# Changing an antibody Fv against PYRAB06660

The target was PYRAB06660, a UPF0166 family protein from the archaeon Pyrococcus abyssi. Its modelled binding site was a largely helical surface, bordered by loops and strands, where hydrophobic side chains lay among lysines and glutamates.

Target sequence: MVEVEHWNTLRLRIYIGENDRWEGKPLYKAIVEKLREMGIAGATVYRGIYGFGKKSRIHSSDVLRLSTDLPIVIEVVDRGHNIEKAVNVIKPMIKDGMITVEPTIVLWVGSKEEIKKFEEDAIAERR

Starting Fv: VH: EVQLVQSGAEVKKPGSSVKVSCKASGYTFTSSVMHWVRQAPGQGLEWIGEIYPRSDRTNYNQKFKDRATLTVDKSTSTAYMELSSLRSEDTAVYYCARMDIKNLYGNYFDIWGQGTLVTVSS VL: DIQMTQSPSSVSASVGDRVTITCKASQGSNSQVAWYQQKPGKSPKLLIYAANNRASGVPSRFSDSGSGTDFTLTISSLQPEDFATYFCQQLSFLTATFGGGTKVEIK

Antibody residues carry HC (heavy chain) or LC (light chain), and unprefixed residues belong to the target. Numbering is sequential along each chain, with no antibody scheme applied. Every structure and binding outcome here was computed, and nothing was measured. Each trial changed the best design so far, called the template, and was compared with it.

## Trial 1: HC Y52W + HC M99F + LC N52Q

With HC Y52W + HC M99F + LC N52Q, computed binding went down sharply. In CDR-H2, HC Y52 had hydrogen-bonded to K91 and rested against K91 and P92. HC M99 in CDR-H3 had touched N88, while LC N52 in CDR-L2 had grazed R127. The variant could not be placed reliably, so its contacts could not identify a culprit.

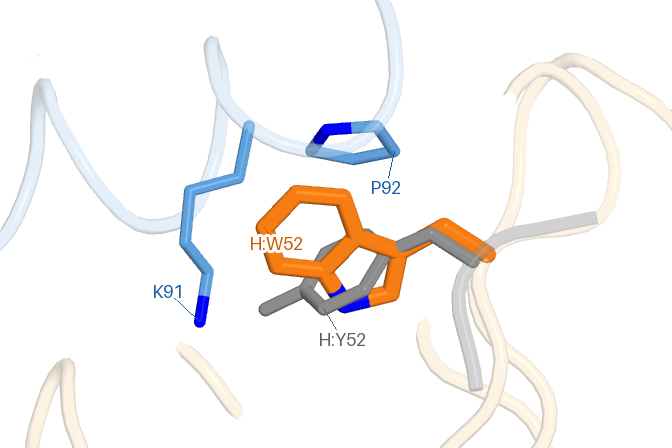
HC Y52W is shown with K91 and P92, with the old side chain gray, the new one orange and target residues blue. In every panel, a dashed line is a polar contact in that particular model; the discussion ignores those that don't recur across predictions.

## Trial 2: HC Y52A

HC Y52A was predicted to be harmless but no improvement, and was not kept. Alanine gave up the hydrogen bond to K91 and the packing on K91 and P92, suggesting that the tyrosine contributed less than its contacts implied.

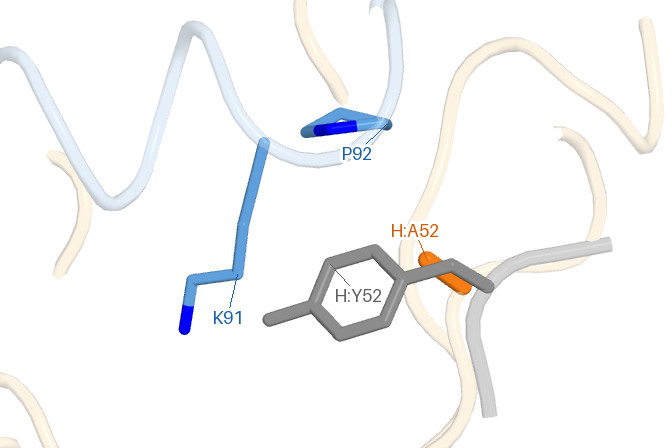
HC Y52A is shown with K91 and P92.

## Trial 3: HC R54Y

HC R54Y was predicted to improve binding and entered the template. This CDR-H2 arginine had hydrogen-bonded to the backbones of R21 and M93 and lain against W22, M93, I94 and K95. Tyrosine kept the R21 bond and the packing on W22, M93 and K95. Nearby, HC S31 gained a hydrogen bond to E23, and HC R57 to the K95 backbone. A neutral ring may have suited this spot between a tryptophan and a lysine better than a flexible cation.

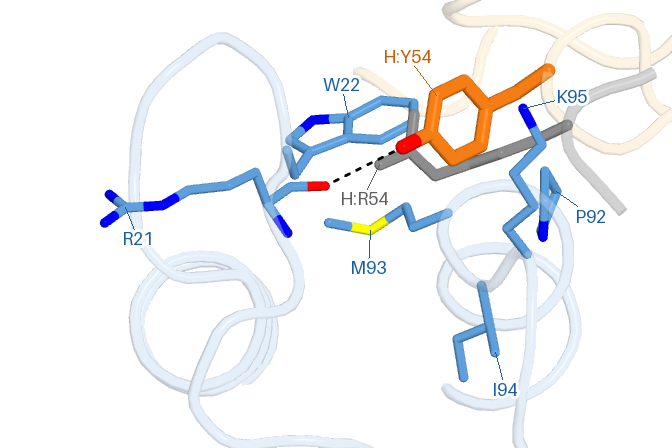
HC R54Y is shown with R21, W22, M93, I94 and K95.

## Trial 4: HC S55N + HC Y105E + LC S31N

The modelled interaction got weaker with HC S55N + HC Y105E + LC S31N. HC S55 had touched K95, and asparagine added hydrogen bonds to the K91 and I94 backbones. HC E105 replaced packing on K85 with a salt bridge, and LC N31 bonded to E84, as the serine's backbone had. However, HC R57 lost its bond to K95. The new polar contacts perhaps failed to repay the cost of shedding water.

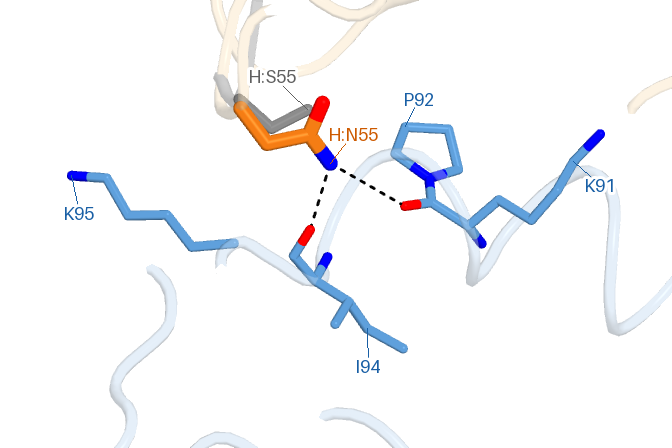
HC S55N is shown with K91, P92, I94 and K95.

## Trial 5: HC G106Y

HC G106Y was predicted to be very harmful. The CDR-H3 glycine had hydrogen-bonded to N88 through its backbone. Tyrosine instead leaned on M38 and V89, and HC M99 also lost contact with N88. The loop may have needed glycine's small size or flexibility.

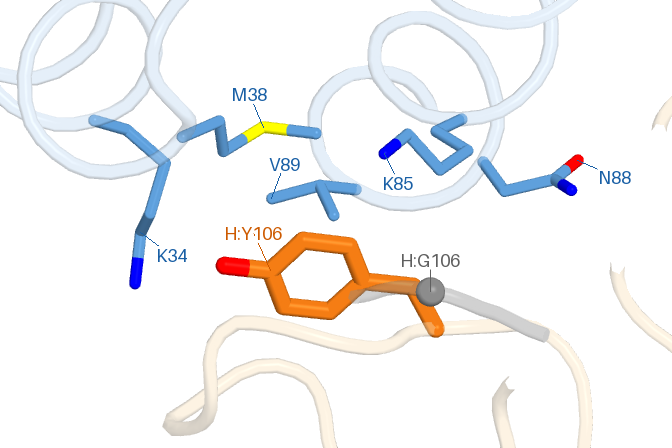
HC G106Y is shown with M38, K85, N88 and V89.

## Trial 6: LC F93H

The LC F93H variant was predicted to bind far more weakly. This CDR-L3 phenylalanine had nestled among L10, I83, E84, V87 and V101, with its backbone bonded to K91. With histidine, no dependable binding arrangement emerged. A smaller, more polar ring was probably a poor match for this mostly hydrophobic patch.

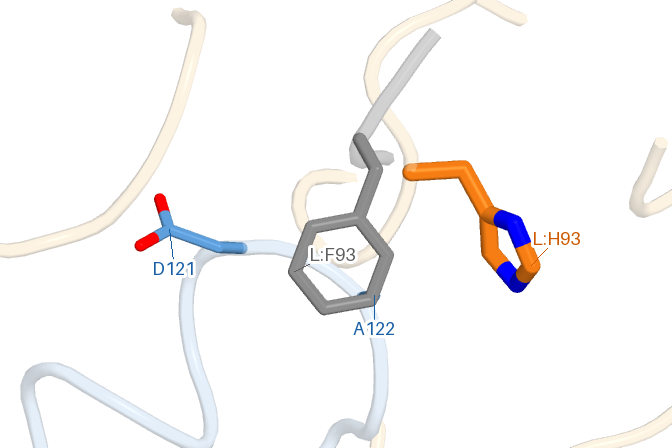
LC F93H is shown with D121 and A122, with the template overlaid on the variant's pose.

## Trial 7: LC N30S + LC F93L

LC N30S + LC F93L was predicted to impair binding. Leucine still reached E84 and V87, but no longer L10, I83 or V101. In CDR-L1, the serine traded a hydrogen bond to N8 for bonds to E84 and the H81 backbone. Incomplete filling of the hydrophobic patch was a plausible cause, although the changes were not separated.

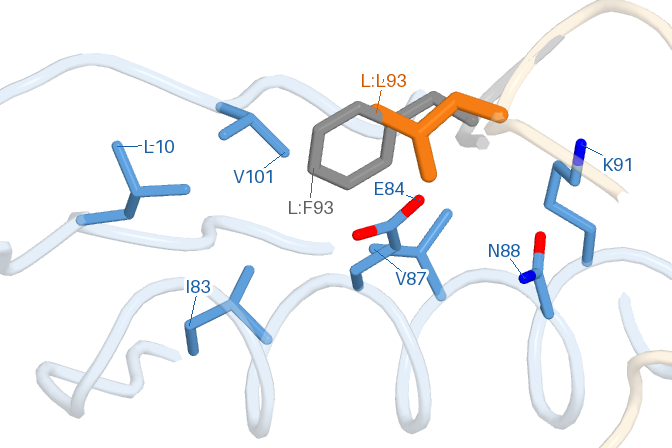
LC F93L is shown with L10, I83, E84, V87 and V101.

## Trial 8: HC R57D

Computed binding fell steeply with HC R57D. The CDR-H2 arginine had hydrogen-bonded to the K95 backbone, whereas the variant's position on the target was uncertain. Aspartate is shorter and cannot donate that bond, and its negative charge may also have been unwelcome near D96.

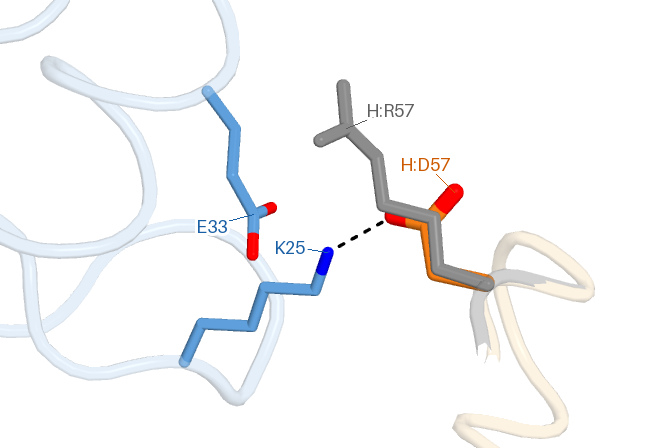
HC R57D is shown with K25 and E33, with the template overlaid on the variant's pose.

## Trial 9: HC K102N + LC S92G

The modelled interaction got stronger with HC K102N + LC S92G, and both changes joined the template. LC S92 had only brushed E84 and N88, but glycine formed a backbone hydrogen bond to N88, while HC G106 lost its own. HC position 102 grazed K34 before and after. Glycine may have let CDR-L3 settle, and asparagine may have eased repulsion from K34, but neither was tested alone.

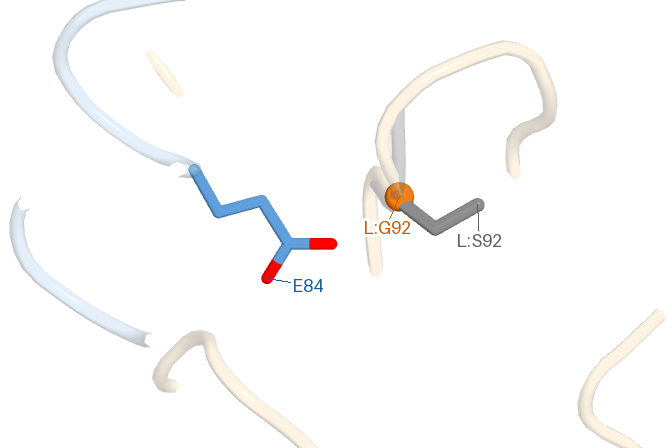
LC S92G is shown with E84.

## Trial 10: LC L91M

LC L91M left computed binding about level, and the template stayed. Leucine had packed against N88, which methionine only skimmed. New contacts between CDR-L1 and W7 may have offset the loss.

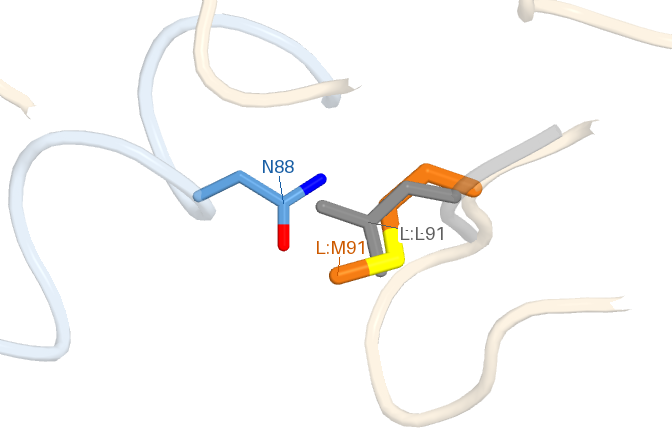
LC L91M is shown with N88.

## Trial 11: HC L104T + LC S29I

HC L104T + LC S29I was predicted to be harmless, without earning a place in the template. Threonine in CDR-H3 met E37 and M38 as leucine had, so a large side chain seemed unnecessary there. Neither residue at LC position 29 engaged the target consistently.

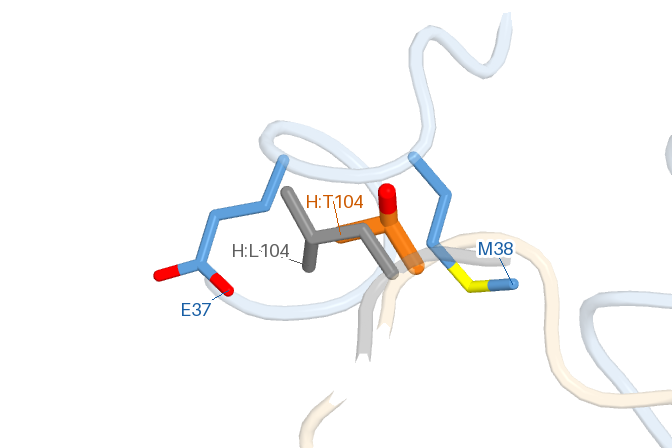
HC L104T is shown with E37 and M38.

## Trial 12: HC M99L + HC N102K + LC S29G

The modelled interaction was little altered by HC M99L + HC N102K + LC S29G, and none was kept. HC L99 loosened the contact with N88, HC K102 still grazed K34, and LC G29 came just within reach of N8 and E125. The tolerated return of lysine hinted that charge at HC position 102 mattered little.

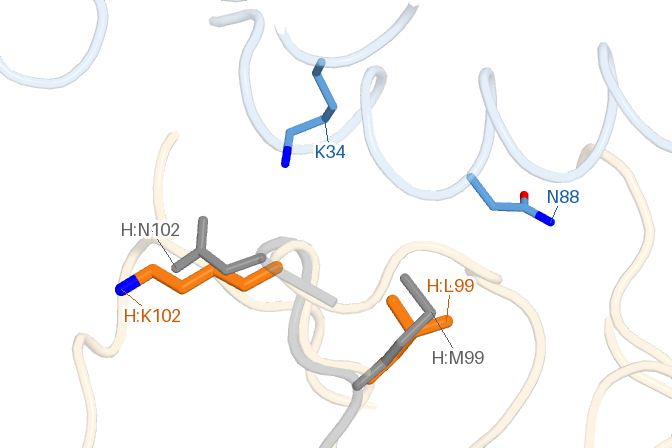
HC M99L + HC N102K is shown with K34 and N88.

## Trial 13: HC M99F + HC L104T

With HC M99F + HC L104T, computed binding held steady and the template remained. Phenylalanine shifted the packing from N88 to V89, and threonine kept M38 but not E37. HC I101 gained contact with M93 while losing a backbone hydrogen bond to K34, so gains and losses may have cancelled.

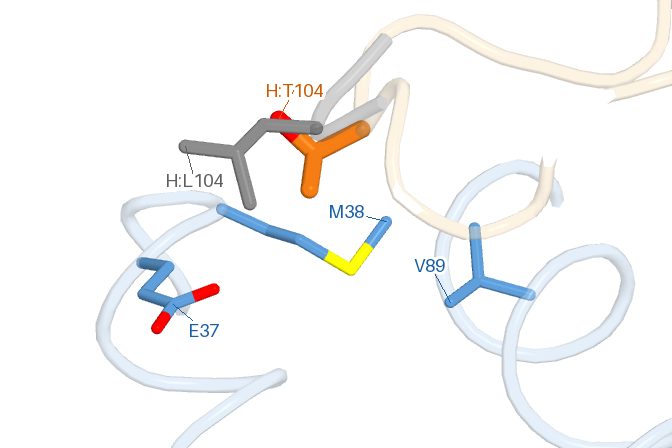
HC L104T is shown with E37, M38 and V89.

## Trial 14: HC Y54R

The reversion HC Y54R was predicted to be harmful. Arginine lay against W22, M93, I94 and K95 but lacked tyrosine's bond to R21. The hydrogen bond from HC S31 to E23 and the salt bridge from HC E50 to K91 also disappeared. This supported trial 3 and suggested that tyrosine helped position its neighbours.

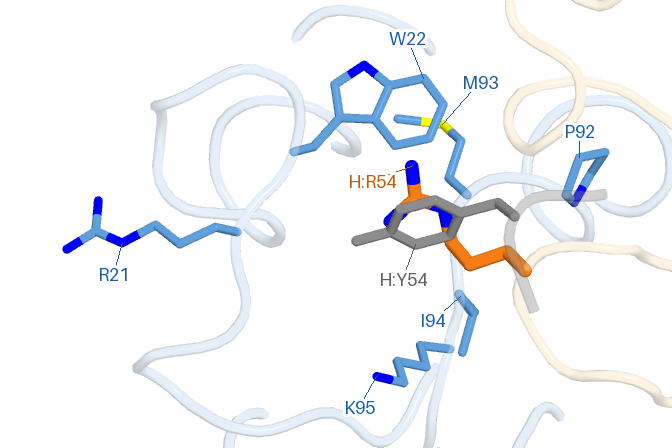
HC Y54R is shown with R21, W22, M93, I94 and K95.

## Trial 15: HC T30I + HC N102Q + LC G92L

The variant with HC T30I + HC N102Q + LC G92L was predicted to bind much more weakly. HC position 30 stayed at the edge of W22, and HC Q102 bonded to E23 instead of grazing K34. LC L92 lost glycine's backbone bond to N88 and only brushed E84. Bulk next to LC F93 was a reasonable suspect, though unproven.

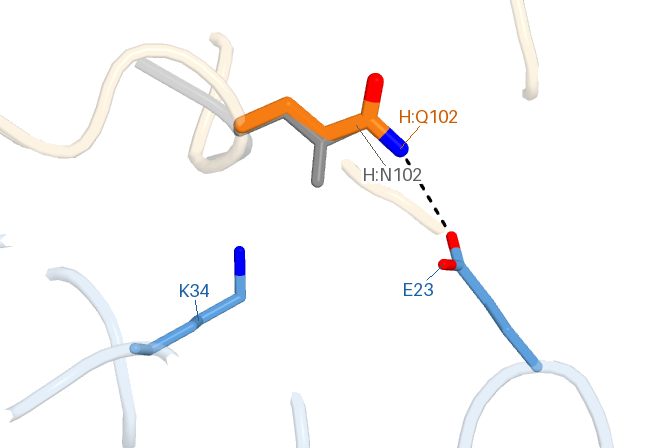
HC N102Q is shown with E23 and K34.

## Trial 16: HC R57N + HC M99F

HC R57N + HC M99F was predicted to be neutral and was not adopted. Asparagine lost the bond to the K95 backbone, while phenylalanine added V89 to the existing N88 contact. Unless that packing compensated, the arginine's bond was dispensable, which pointed toward negative charge as the problem in trial 8.

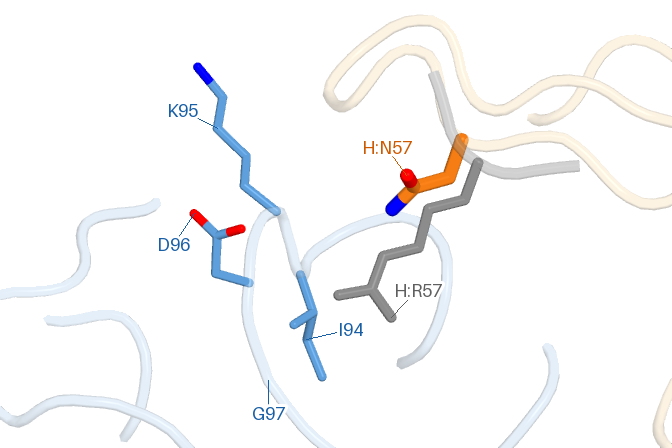
HC R57N is shown with I94, K95, D96 and G97.

## Trial 17: HC Y52I + LC S29G + LC G92S

Computed binding went down slightly with HC Y52I + LC S29G + LC G92S. Isoleucine preserved packing on K91 and P92 without the hydrogen bond, and LC G29 made only glancing contact with H81 and E125. LC S92 lost the backbone bond to N88. This fitted a preference for glycine at LC position 92 without isolating it.

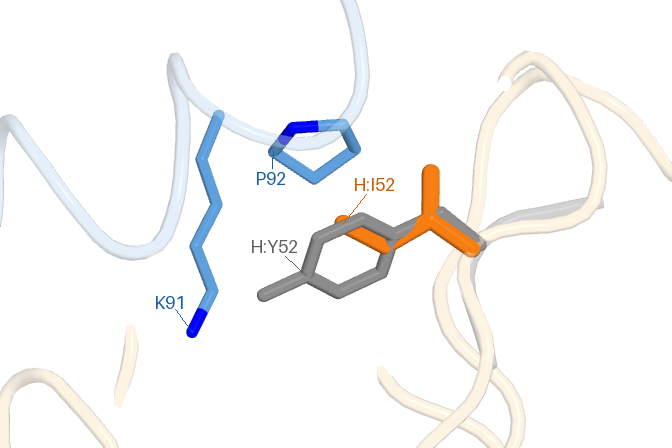
HC Y52I is shown with K91 and P92.

## Trial 18: LC N30Y

The LC N30Y variant was predicted to bind about as tightly as the template, which stayed. Asparagine had touched G80 and E84 and bonded to H81, backbone to backbone. Tyrosine merely skimmed E84 and E125, so those CDR-L1 contacts appeared replaceable.

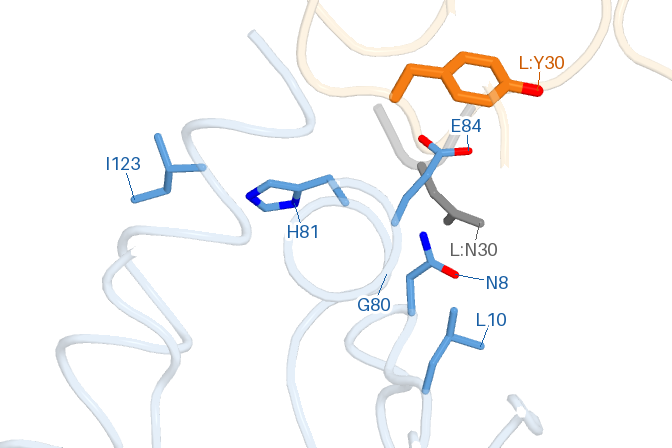
LC N30Y is shown with N8, G80, H81 and E84.

## Trial 19: HC Y52A + HC M99F + HC L104T

HC Y52A + HC M99F + HC L104T was predicted to be helpful, and all three were kept. Alanine released K91 but still touched P92, phenylalanine covered V89 as well as N88, and threonine retained E37 and M38. HC I101 gained packing on K34 and M93, and HC N107 on N88.

Only HC Y52A distinguished this variant from the neutral one in trial 13, yet alone it had been neutral on the starting design. Its benefit therefore seemed to depend on context. Removing one ring perhaps let the remodelled CDR-H3 sit better.

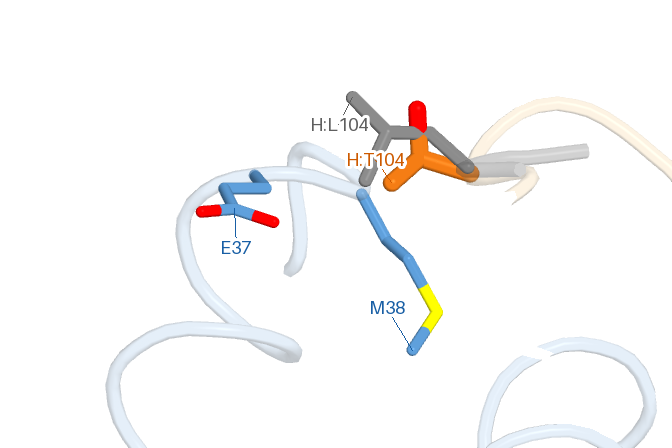
HC L104T is shown with E37 and M38.

## The resulting design

The best design came from trial 19 and was predicted to bind far more tightly than the start, with a confidently modelled interface. It carried HC Y52A + HC R54Y + HC M99F + HC K102N + HC L104T + LC S92G.

Final Fv: VH: EVQLVQSGAEVKKPGSSVKVSCKASGYTFTSSVMHWVRQAPGQGLEWIGEIAPYSDRTNYNQKFKDRATLTVDKSTSTAYMELSSLRSEDTAVYYCARFDINNTYGNYFDIWGQGTLVTVSS VL: DIQMTQSPSSVSASVGDRVTITCKASQGSNSQVAWYQQKPGKSPKLLIYAANNRASGVPSRFSDSGSGTDFTLTISSLQPEDFATYFCQQLGFLTATFGGGTKVEIK

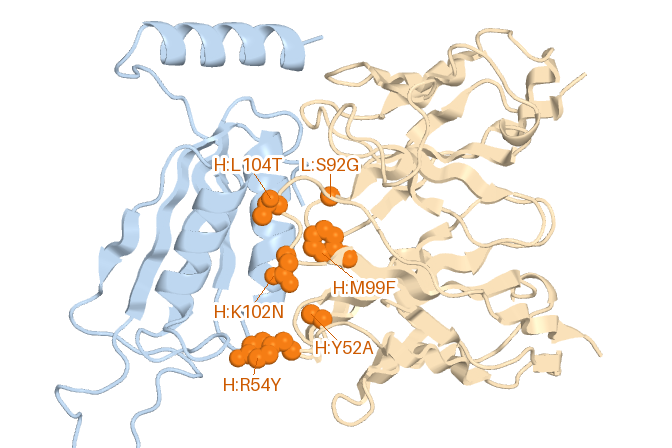
The whole final complex is shown with the target pale blue, the binder pale orange and side chains that differ from the start as orange spheres.

## What this target wants from a binder

The predictions favored aromatic anchors in both chains: LC F93 on the hydrophobic patch of L10, I83, V87 and V101, and HC Y54 against W22, M93 and K95, hydrogen-bonded to the R21 backbone. They also favored hydrophobic cover of the stretch from N88 to M93 by HC F99 and the unvaried HC I101, in combination with a small HC A52 and with HC T104 on E37 and M38. Glycine was preferred near N88, at HC position 106 and, less certainly, LC position 92.

The predictions argued against bulk at those glycines, a smaller or more polar residue at LC position 93, arginine at HC position 54 and aspartate at HC position 57. Added hydrogen bonds did not reliably raise computed binding, whereas changes that looked neutral separately could raise it together.